# Editing a nanobody against a LysR family transcriptional regulator

The target is a LysR family transcriptional regulator from Gammaproteobacteria.

Target sequence: MRDDLNAIPVFVTVVESGNFASAAAILHVTRSAVGKTIARLEARLGVALFQRTTRRQLLTEEGEQFYLQCREALERIREAEETLPARQR

Starting nanobody, numbered sequentially along its chain: QVQLQESGGGLVQAGGSLRLSCATSTHLSNFLNVAWFRQAPGKEREFVAVLLWAADNTDYANSVKNRFTISRDNAKNTVYLQMNSLKPEDTAVYYCAARSRLGDGYSPEDFDNWGQGTQVTVSS

Predicted structure:
């Protein structure tokens, strides 16, 4: 459990970097760890987020929708964090 | 039509520093990432650095790690490349590029928005 990556940042990193290998490098983990994290996320959601037909890591329709929602959520959190540091002084 | 405009290039002696800017005509949130590429004469365009939007992570080509830093100012819709410890082999036209569509890695063909480039020349 503690060895598991947080699935949402991992998914967003894969989408925005373009593939599992680039995401693994950015996150300082193995490609296998990224793959396992994505597989667990897909199992939990009950949908595939990436297409399985090629070596390219293309999103499914559900994957695109989920990415947009995750992006908005992370943007909101970042906005909240930016407000707090200035006010704590 | 999204526009990217680089600035900050110029002539610098080896060991010196420059900061490049890439101003975008839209909010940076409209991109999956913004990257810097460079092209030396007679060479293909090569990846330098990337900044992911929501993940807020960066990545660098091995040749520039620990010397270059990519950063952003969301209020100004601007991405920066701080280049320290410059070497003559860093001489190139530097391009800002942004990807707003899903793709496959950091290859130039995966980027759908490009600036015009800014020349960086590092003399010995």
């Amino acid at each position: 459990m503690r060895d598991d990556l947080n699935a949402i940042p991992v998914f967003v990193t894969v989408v925005e970097s373009g593939n599992f290998a680039s995401a693994a490098a950015i996150l300082h983990v193995t490609r296998s760890a990224v793959g396992k994290t994505i597989a667990r996320l897909e199992a939990r959601l009950g949908v595939a987020l990436f297409q399985r037909t090629t070596r390219r890591q293309l999103l499914t329709e559900e994957g695109e929708q989920f990415y947009l929602q995750c992006r908005e959520a992370l943007e909101r959190i970042r906005e909240a964090e930016e407000t707090l540091p200035a006010r704590q002084r | 039509q999204v526009q990217l405009q680089e600035s900050g290039g110029g002539l610098v002696q080896a060991g010196g520093s420059l900061r490049l800017s890439c101003a975008t005509s839209t909010h940076l949130s409209n991109f999956l990432n913004v990257a810097w590429f460079r092209q030396a004469p007679g060479k293909e365009r090569e990846f330098v650095a990337v900044l992911l939007w929501a993940a807020d992570n960066t990545d660098y080509a091995n040749s520039v790690k620990n010397r270059f830093t990519i950063s952003r100012d969301n209020a100004k819709n601007t991405v920066y490349l701080q280049m320290n410890s410059l070497k003559p082999e860093d001489t190139a036209v530097y391009y800002c590029a942004a990807r707003s569509r899903l793709g496959d890695g950091y290859s130039p063909e995966d980027f759908d928005n490009w600036g015009q480039g800014t020349q960086v020349t590092v003399s010995s």

All structures and binding outcomes here are computed predictions, and none has been measured.

## R99T and Y106R

If the starting nanobody, our initial reference, acquires R99T and Y106R in CDR3, which way would binding move?

Result: Sharply downward, most likely. In the reference, Arg99 only grazes the target's Ser17 and Gly18, while Tyr106 rests against Ser17 and Ser22. The candidate cannot be placed reliably on the target. Trading an aromatic ring for a flexible, charged chain may hurt, but either edit could be responsible.

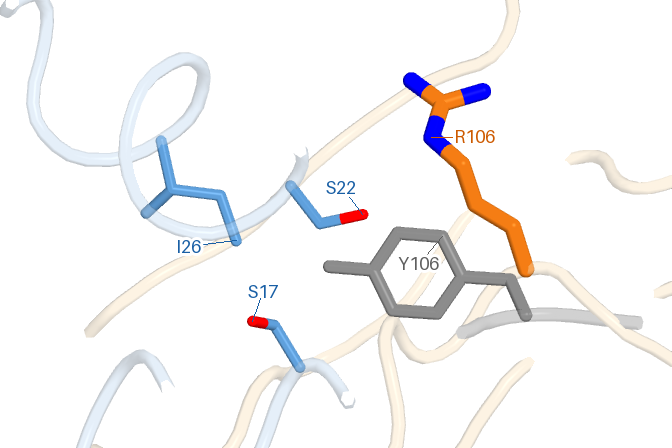
Y106R overlaid on the reference pose near target Ser17, Ser22 and Ile26, with the old side chain gray, the new one orange and target residues blue. Dashes in these pictures mark polar contacts in a single prediction; a bond that most other predictions lack is treated as absent in the text.

## L52V

Assume L52V is introduced in CDR2. Is binding predicted to drop?

Result: Yes, it is predicted to drop. The binder's Leu52 lies against Thr13, Glu16 and Ser17 on a target helix. Valine is also hydrophobic, but it is shorter and may not span that surface. With no dependable pose for the candidate, this remains an inference.

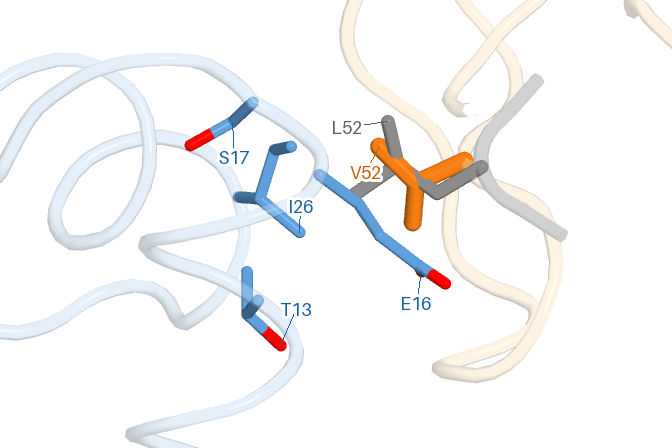
L52V beside target Thr13, Glu16, Ser17 and Ile26.

## D59M

Would D59M, in CDR2, count as an affinity-maturing edit?

Result: No, predicted affinity erodes severely. The binder's Asp59 touches the target's Ile26, so methionine might seem a natural hydrophobic partner. Yet the candidate finds no convincing binding arrangement, leaving no new contacts to explain the loss.

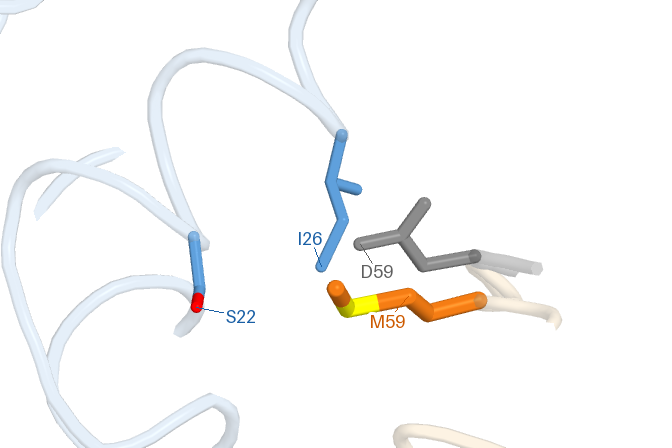
D59M near target Ser22 and Ile26.

## G103F

Is the interaction likely to be reinforced by G103F in CDR3?

Result: No, it is likely left much as it is. Gly103 brushes the target's Gly18 and Gln57, whereas phenylalanine settles against Leu59 and Glu64. Meanwhile, the binder's Leu102 loses target Leu59, Asp104 loses its packing against Arg56, and Tyr106 loses Ser17. The ring seems to trade one set of contacts for another, and the reference stays unchanged.

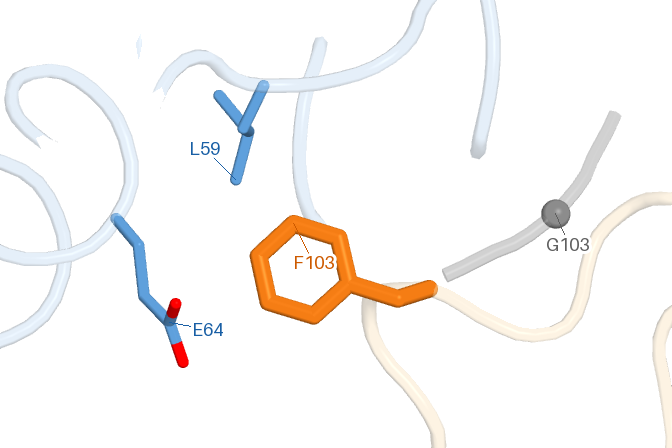
G103F with target Leu59 and Glu64, the old binder overlaid on the new pose.

## R99Y and Y106T

Suppose the reference takes on R99Y and Y106T in CDR3. Where would binding go?

Result: Far downward, most likely. Arg99's light touch on the target's Ser17 and Gly18 and Tyr106's contact with Ser17 and Ser22 give way to an unresolved pose. Both paired candidates remove the ring at 106, but both also remove Arg99, so we cannot tell which loss matters.

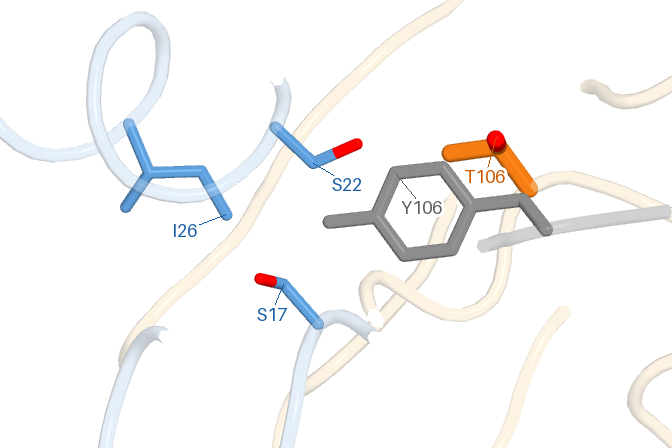
Y106T overlaid on the reference pose near target Ser17, Ser22 and Ile26.

## D59I

With D59I in CDR2, is binding predicted to fall?

Result: Yes, a fall is predicted. Isoleucine keeps the contact that aspartate makes with the target's Ile26, but the binder's Leu52 loses Thr13 and Tyr106 loses Ser22. Along with methionine, this suggests that position 59 suits a polar residue despite its hydrophobic neighbor.

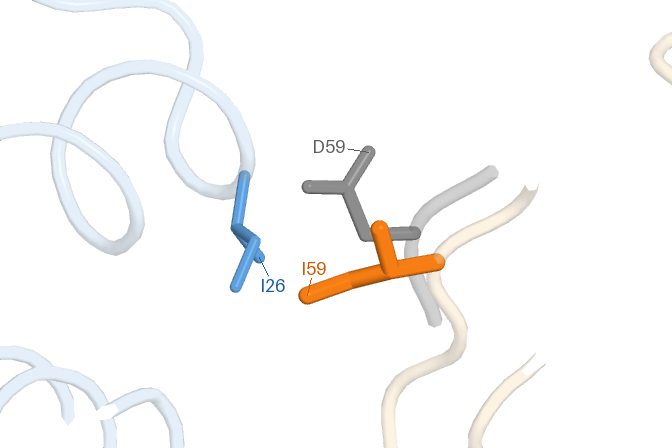
D59I against target Ile26.

## N33R

Would N33R, in CDR1, be expected to mature affinity?

Result: No, expected affinity erodes badly. The binder's Asn33 hydrogen-bonds to the backbone of the target's Glu16, and the arginine candidate has no trustworthy pose. A positive charge near a glutamate sounds attractive, but a backbone bond depends on distance and angle, which a much longer side chain probably cannot reproduce.

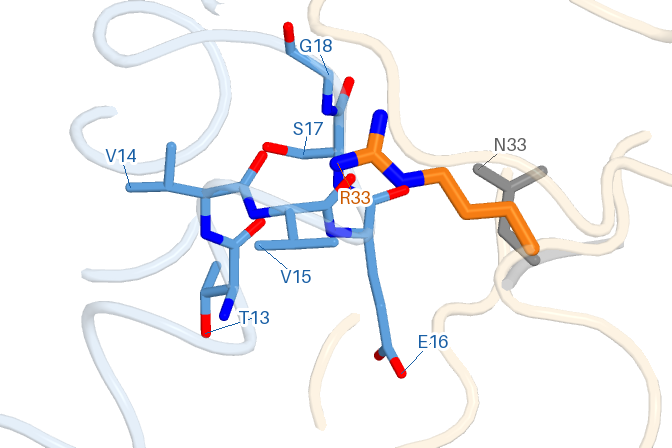
N33R overlaid on the reference pose along target Thr13 through Gly18, including Glu16.

## N57L

Is N57L, in CDR2, likely to strengthen the interaction?

Result: Yes, it is likely strengthened. Both asparagine and leucine contact the target's Ile26, but leucine offers a nonpolar surface of similar size, plausibly a better match. The predicted gain comes even though the binder's Trp53 loses its hydrogen bond and packing with Glu75, and Tyr106 loses Ser22. This candidate becomes the reference.

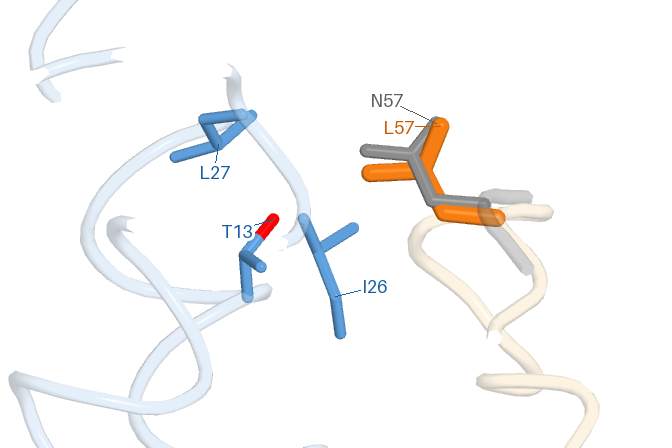
N57L among target Thr13, Ile26 and Leu27.

## L28F and L52N

If the reference acquires L28F in CDR1 and L52N in CDR2, which way would binding shift?

Result: Steeply downward, most likely. The binder's Leu28 has no consistent target contact, whereas Leu52 now meets Thr13, Glu16, Ser17 and Ile26. No reliable pose emerges. Making the well-connected Leu52 polar is the more obvious suspect, though Phe28 could also disturb its own loop.

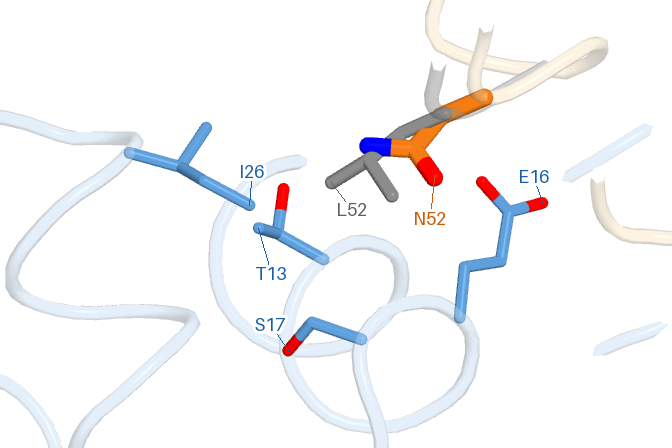
L52N beside target Thr13, Glu16, Ser17 and Ile26.

## A54L

Assume A54L is made in CDR2. Is binding predicted to weaken?

Result: Yes, it is predicted to weaken greatly. Ala54 sits against the target's Arg71 and bonds to Glu16 through its backbone. Leucine keeps both, reaches Val12, Tyr67 and Leu74, and adds a backbone hydrogen bond to Arg78. The binder's Trp53 even regains its bond to Glu75. These contacts do not explain the outcome, although crowding between the target's helices is possible. More contact need not mean a better design.

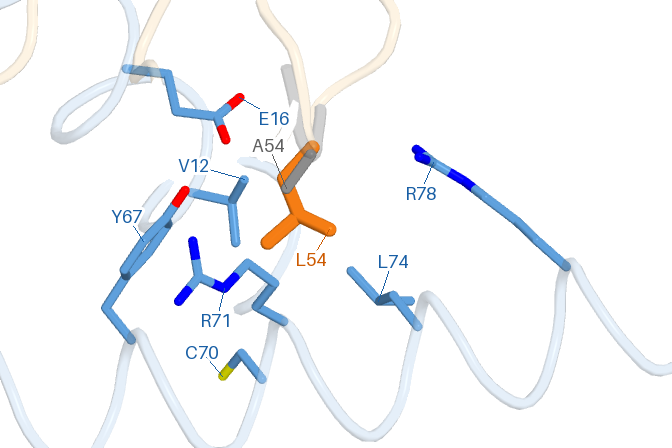
L54's surroundings in the A54L edit, including target Val12, Glu16, Tyr67, Arg71, Leu74 and Arg78.

## L57Y

Would L57Y, in CDR2, qualify as affinity maturation?

Result: No, predicted affinity falls a long way. Tyrosine still touches the target's Ile26, but the binder's Leu52 loses Thr13 and Ile26, and Leu32 loses Glu16. The bulkier ring may push its neighbors out of place, so position 57 appears to favor a nonpolar side chain of moderate size.

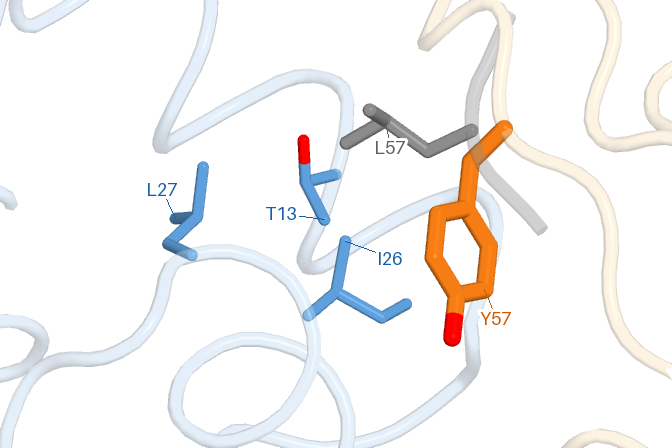
L57Y among target Thr13, Ile26 and Leu27.

## L102Y and Y106F

Are L102Y and Y106F, together in CDR3, likely to reinforce the interaction?

Result: Yes, reinforcement is likely. In the reference, Leu102 contacts the target's Val15, Leu58 and Leu59. Tyrosine retains these, extends to Gly18 and Phe50, and hydrogen-bonds to the backbones of Gly18 and Gln57. Its ring and hydroxyl seem suited to a hydrophobic patch edged with polar backbone groups.

Phe106 keeps tyrosine's contact with target Ser17 and adds Ile26, while the binder's Leu57 reaches Leu27. Neither edit is tested alone, so the credit belongs to the pair, and both enter the reference.

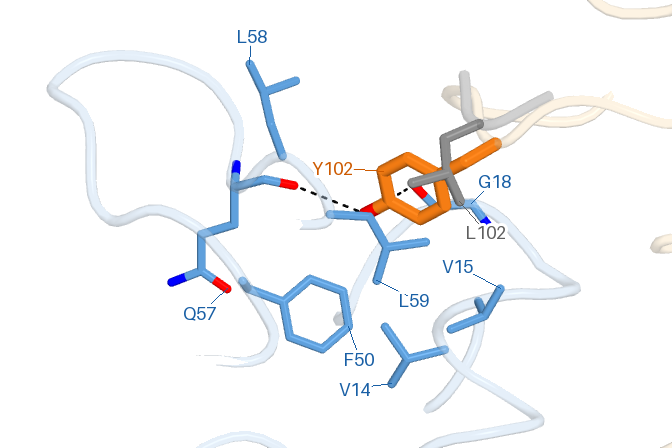
L102Y amid target Val14, Val15, Gly18, Phe50, Gln57, Leu58 and Leu59.

## F31E and L32Q

Imagine the reference with F31E and L32Q in CDR1. Which direction would binding take?

Result: Strongly downward, most likely. Phe31 skims the target's Tyr67 and Arg71, and glutamate skims only Arg71, with no salt bridge. Gln32 keeps leucine's contact with Tyr67 but loses Glu16. The binder's Arg99 gains a bond to the Glu16 backbone, while Tyr102 loses Phe50. Stripping hydrophobic surface from this loop may be the cost, though the edits cannot be separated.

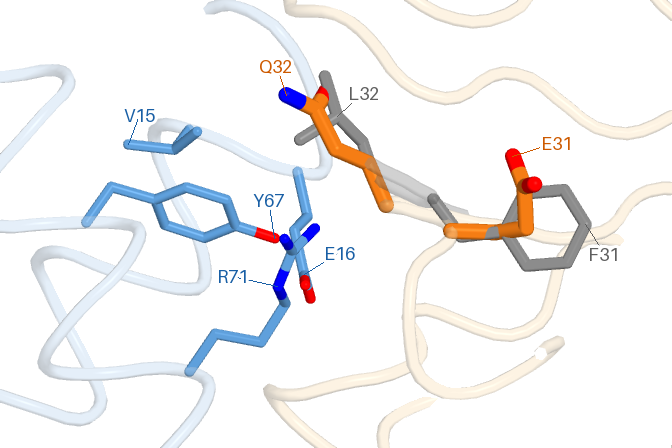
F31E and L32Q near target Val15, Glu16, Tyr67 and Arg71.

## G103N

Assume G103N is introduced in CDR3. Is binding predicted to decline?

Result: No, it is predicted to rise. Gly103 now only just reaches the target's Ser17 and Gly18, whereas Asn103 hydrogen-bonds through its backbone to Arg56. The binder's Tyr102 adds Val14 and Asn19, and Asp104 forms a backbone-to-backbone bond with Gly18. In exchange, Tyr102 gives up its own bond to Gly18, Ala55 loses Thr13, and Leu57 loses Leu27.

Because the new bonds use the backbone, asparagine may help by shaping the loop, in a way that bulky phenylalanine does not in the earlier reference. G103N is carried forward.

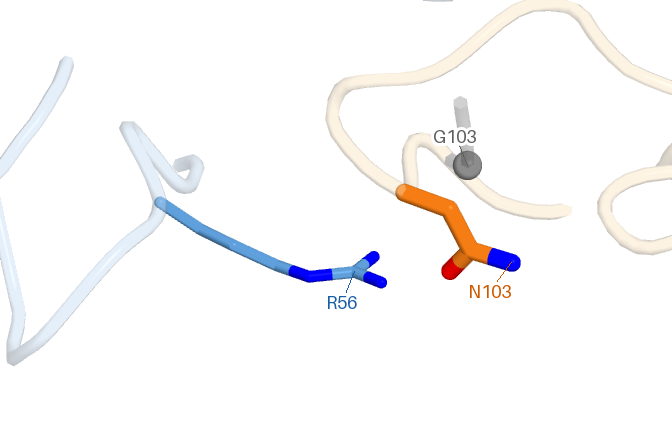
G103N beside target Arg56.

## D59Q

Would D59Q, in CDR2, be considered affinity-maturing?

Result: No, predicted affinity stays about flat. Glutamine touches the target's Ile26 just as aspartate does. The negative charge therefore seems dispensable, and polarity may be what separates these residues from methionine and isoleucine, though those are tested on an earlier reference. Asp59 stays.

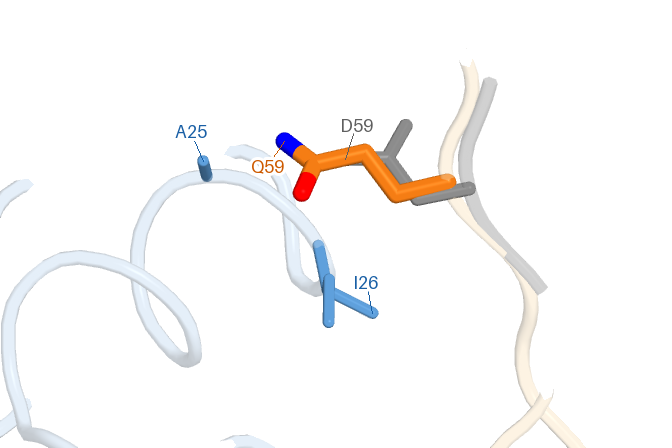
D59Q near target Ala25 and Ile26.

## L52D and A54R

Is the interaction likely to be reinforced by L52D and A54R in CDR2?

Result: No, it is likely undermined severely. Leu52 covers the target's Thr13, Glu16, Ser17 and Ile26, while Ala54 touches Arg71 and makes backbone bonds to Glu16 and Arg78. The candidate yields no credible pose. Aspartate would put negative charge beside Glu16, and arginine would add bulk and positive charge beside Arg71 and Arg78. Either could explain the loss.

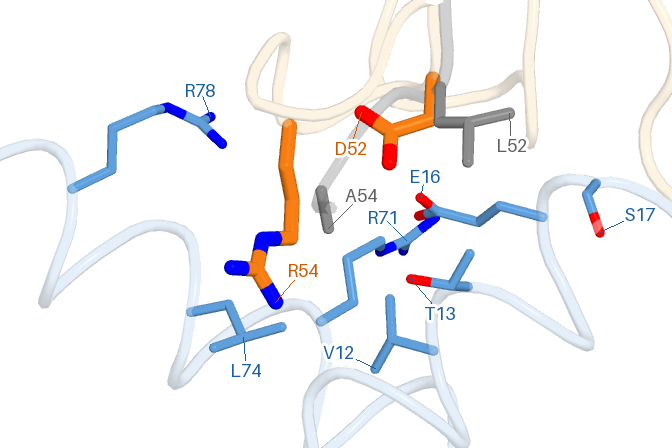
L52D and A54R overlaid on the reference pose near target Thr13, Glu16, Ser17, Arg71 and Arg78.

## What the target wants from a binder

The best design carries N57L, L102Y, G103N and Y106F. Its modelled interface is confident, and it is predicted to bind far better than the starting nanobody.

Final sequence: QVQLQESGGGLVQAGGSLRLSCATSTHLSNFLNVAWFRQAPGKEREFVAVLLWAADLTDYANSVKNRFTISRDNAKNTVYLQMNSLKPEDTAVYYCAARSRYNDGFSPEDFDNWGQGTQVTVSS

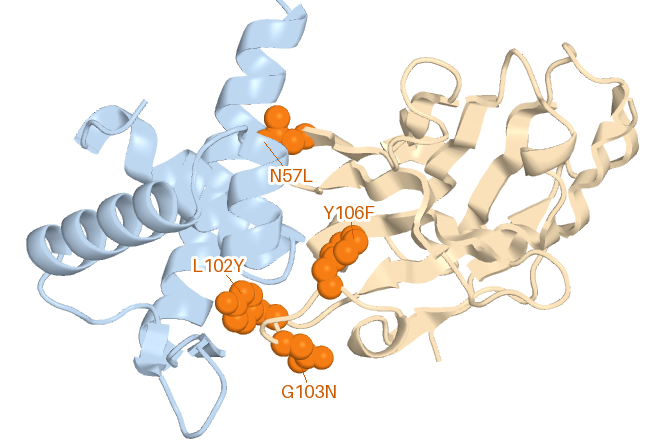
The whole final complex, with the target pale blue, the binder pale orange and side chains that differ from the start as orange spheres.

The predictions favor a binder organized around the target's Glu16, which hydrogen-bonds to the backbones of Trp53, Ala54 and Ala55 and offers its own backbone to Asn33. Around it, they favor a short polar side chain at binder position 33, leucine at 52, a small residue at 54, and hydrophobic residues at 31 and 32, judged as a pair. Trp53, never varied, rests against the target's Arg71 and Glu75. Facing the target's Ile26, they favor leucine at 57 and polar aspartate or glutamine at 59.

In CDR3, they favor Tyr102 against the target's Val14, Val15, Phe50, Leu58 and Leu59, with Asn103, Asp104 and Gly105 making backbone bonds to Arg56 or Gly18. Phe106 is supported only in combination with Tyr102 and has no clear target contact in the final model.

The predictions disfavor shortening Leu52, adding bulk at 33, 54 or 57, and placing hydrophobic residues at 59. They also disfavor the paired edits that make 52 polar or replace both Arg99 and the ring at 106.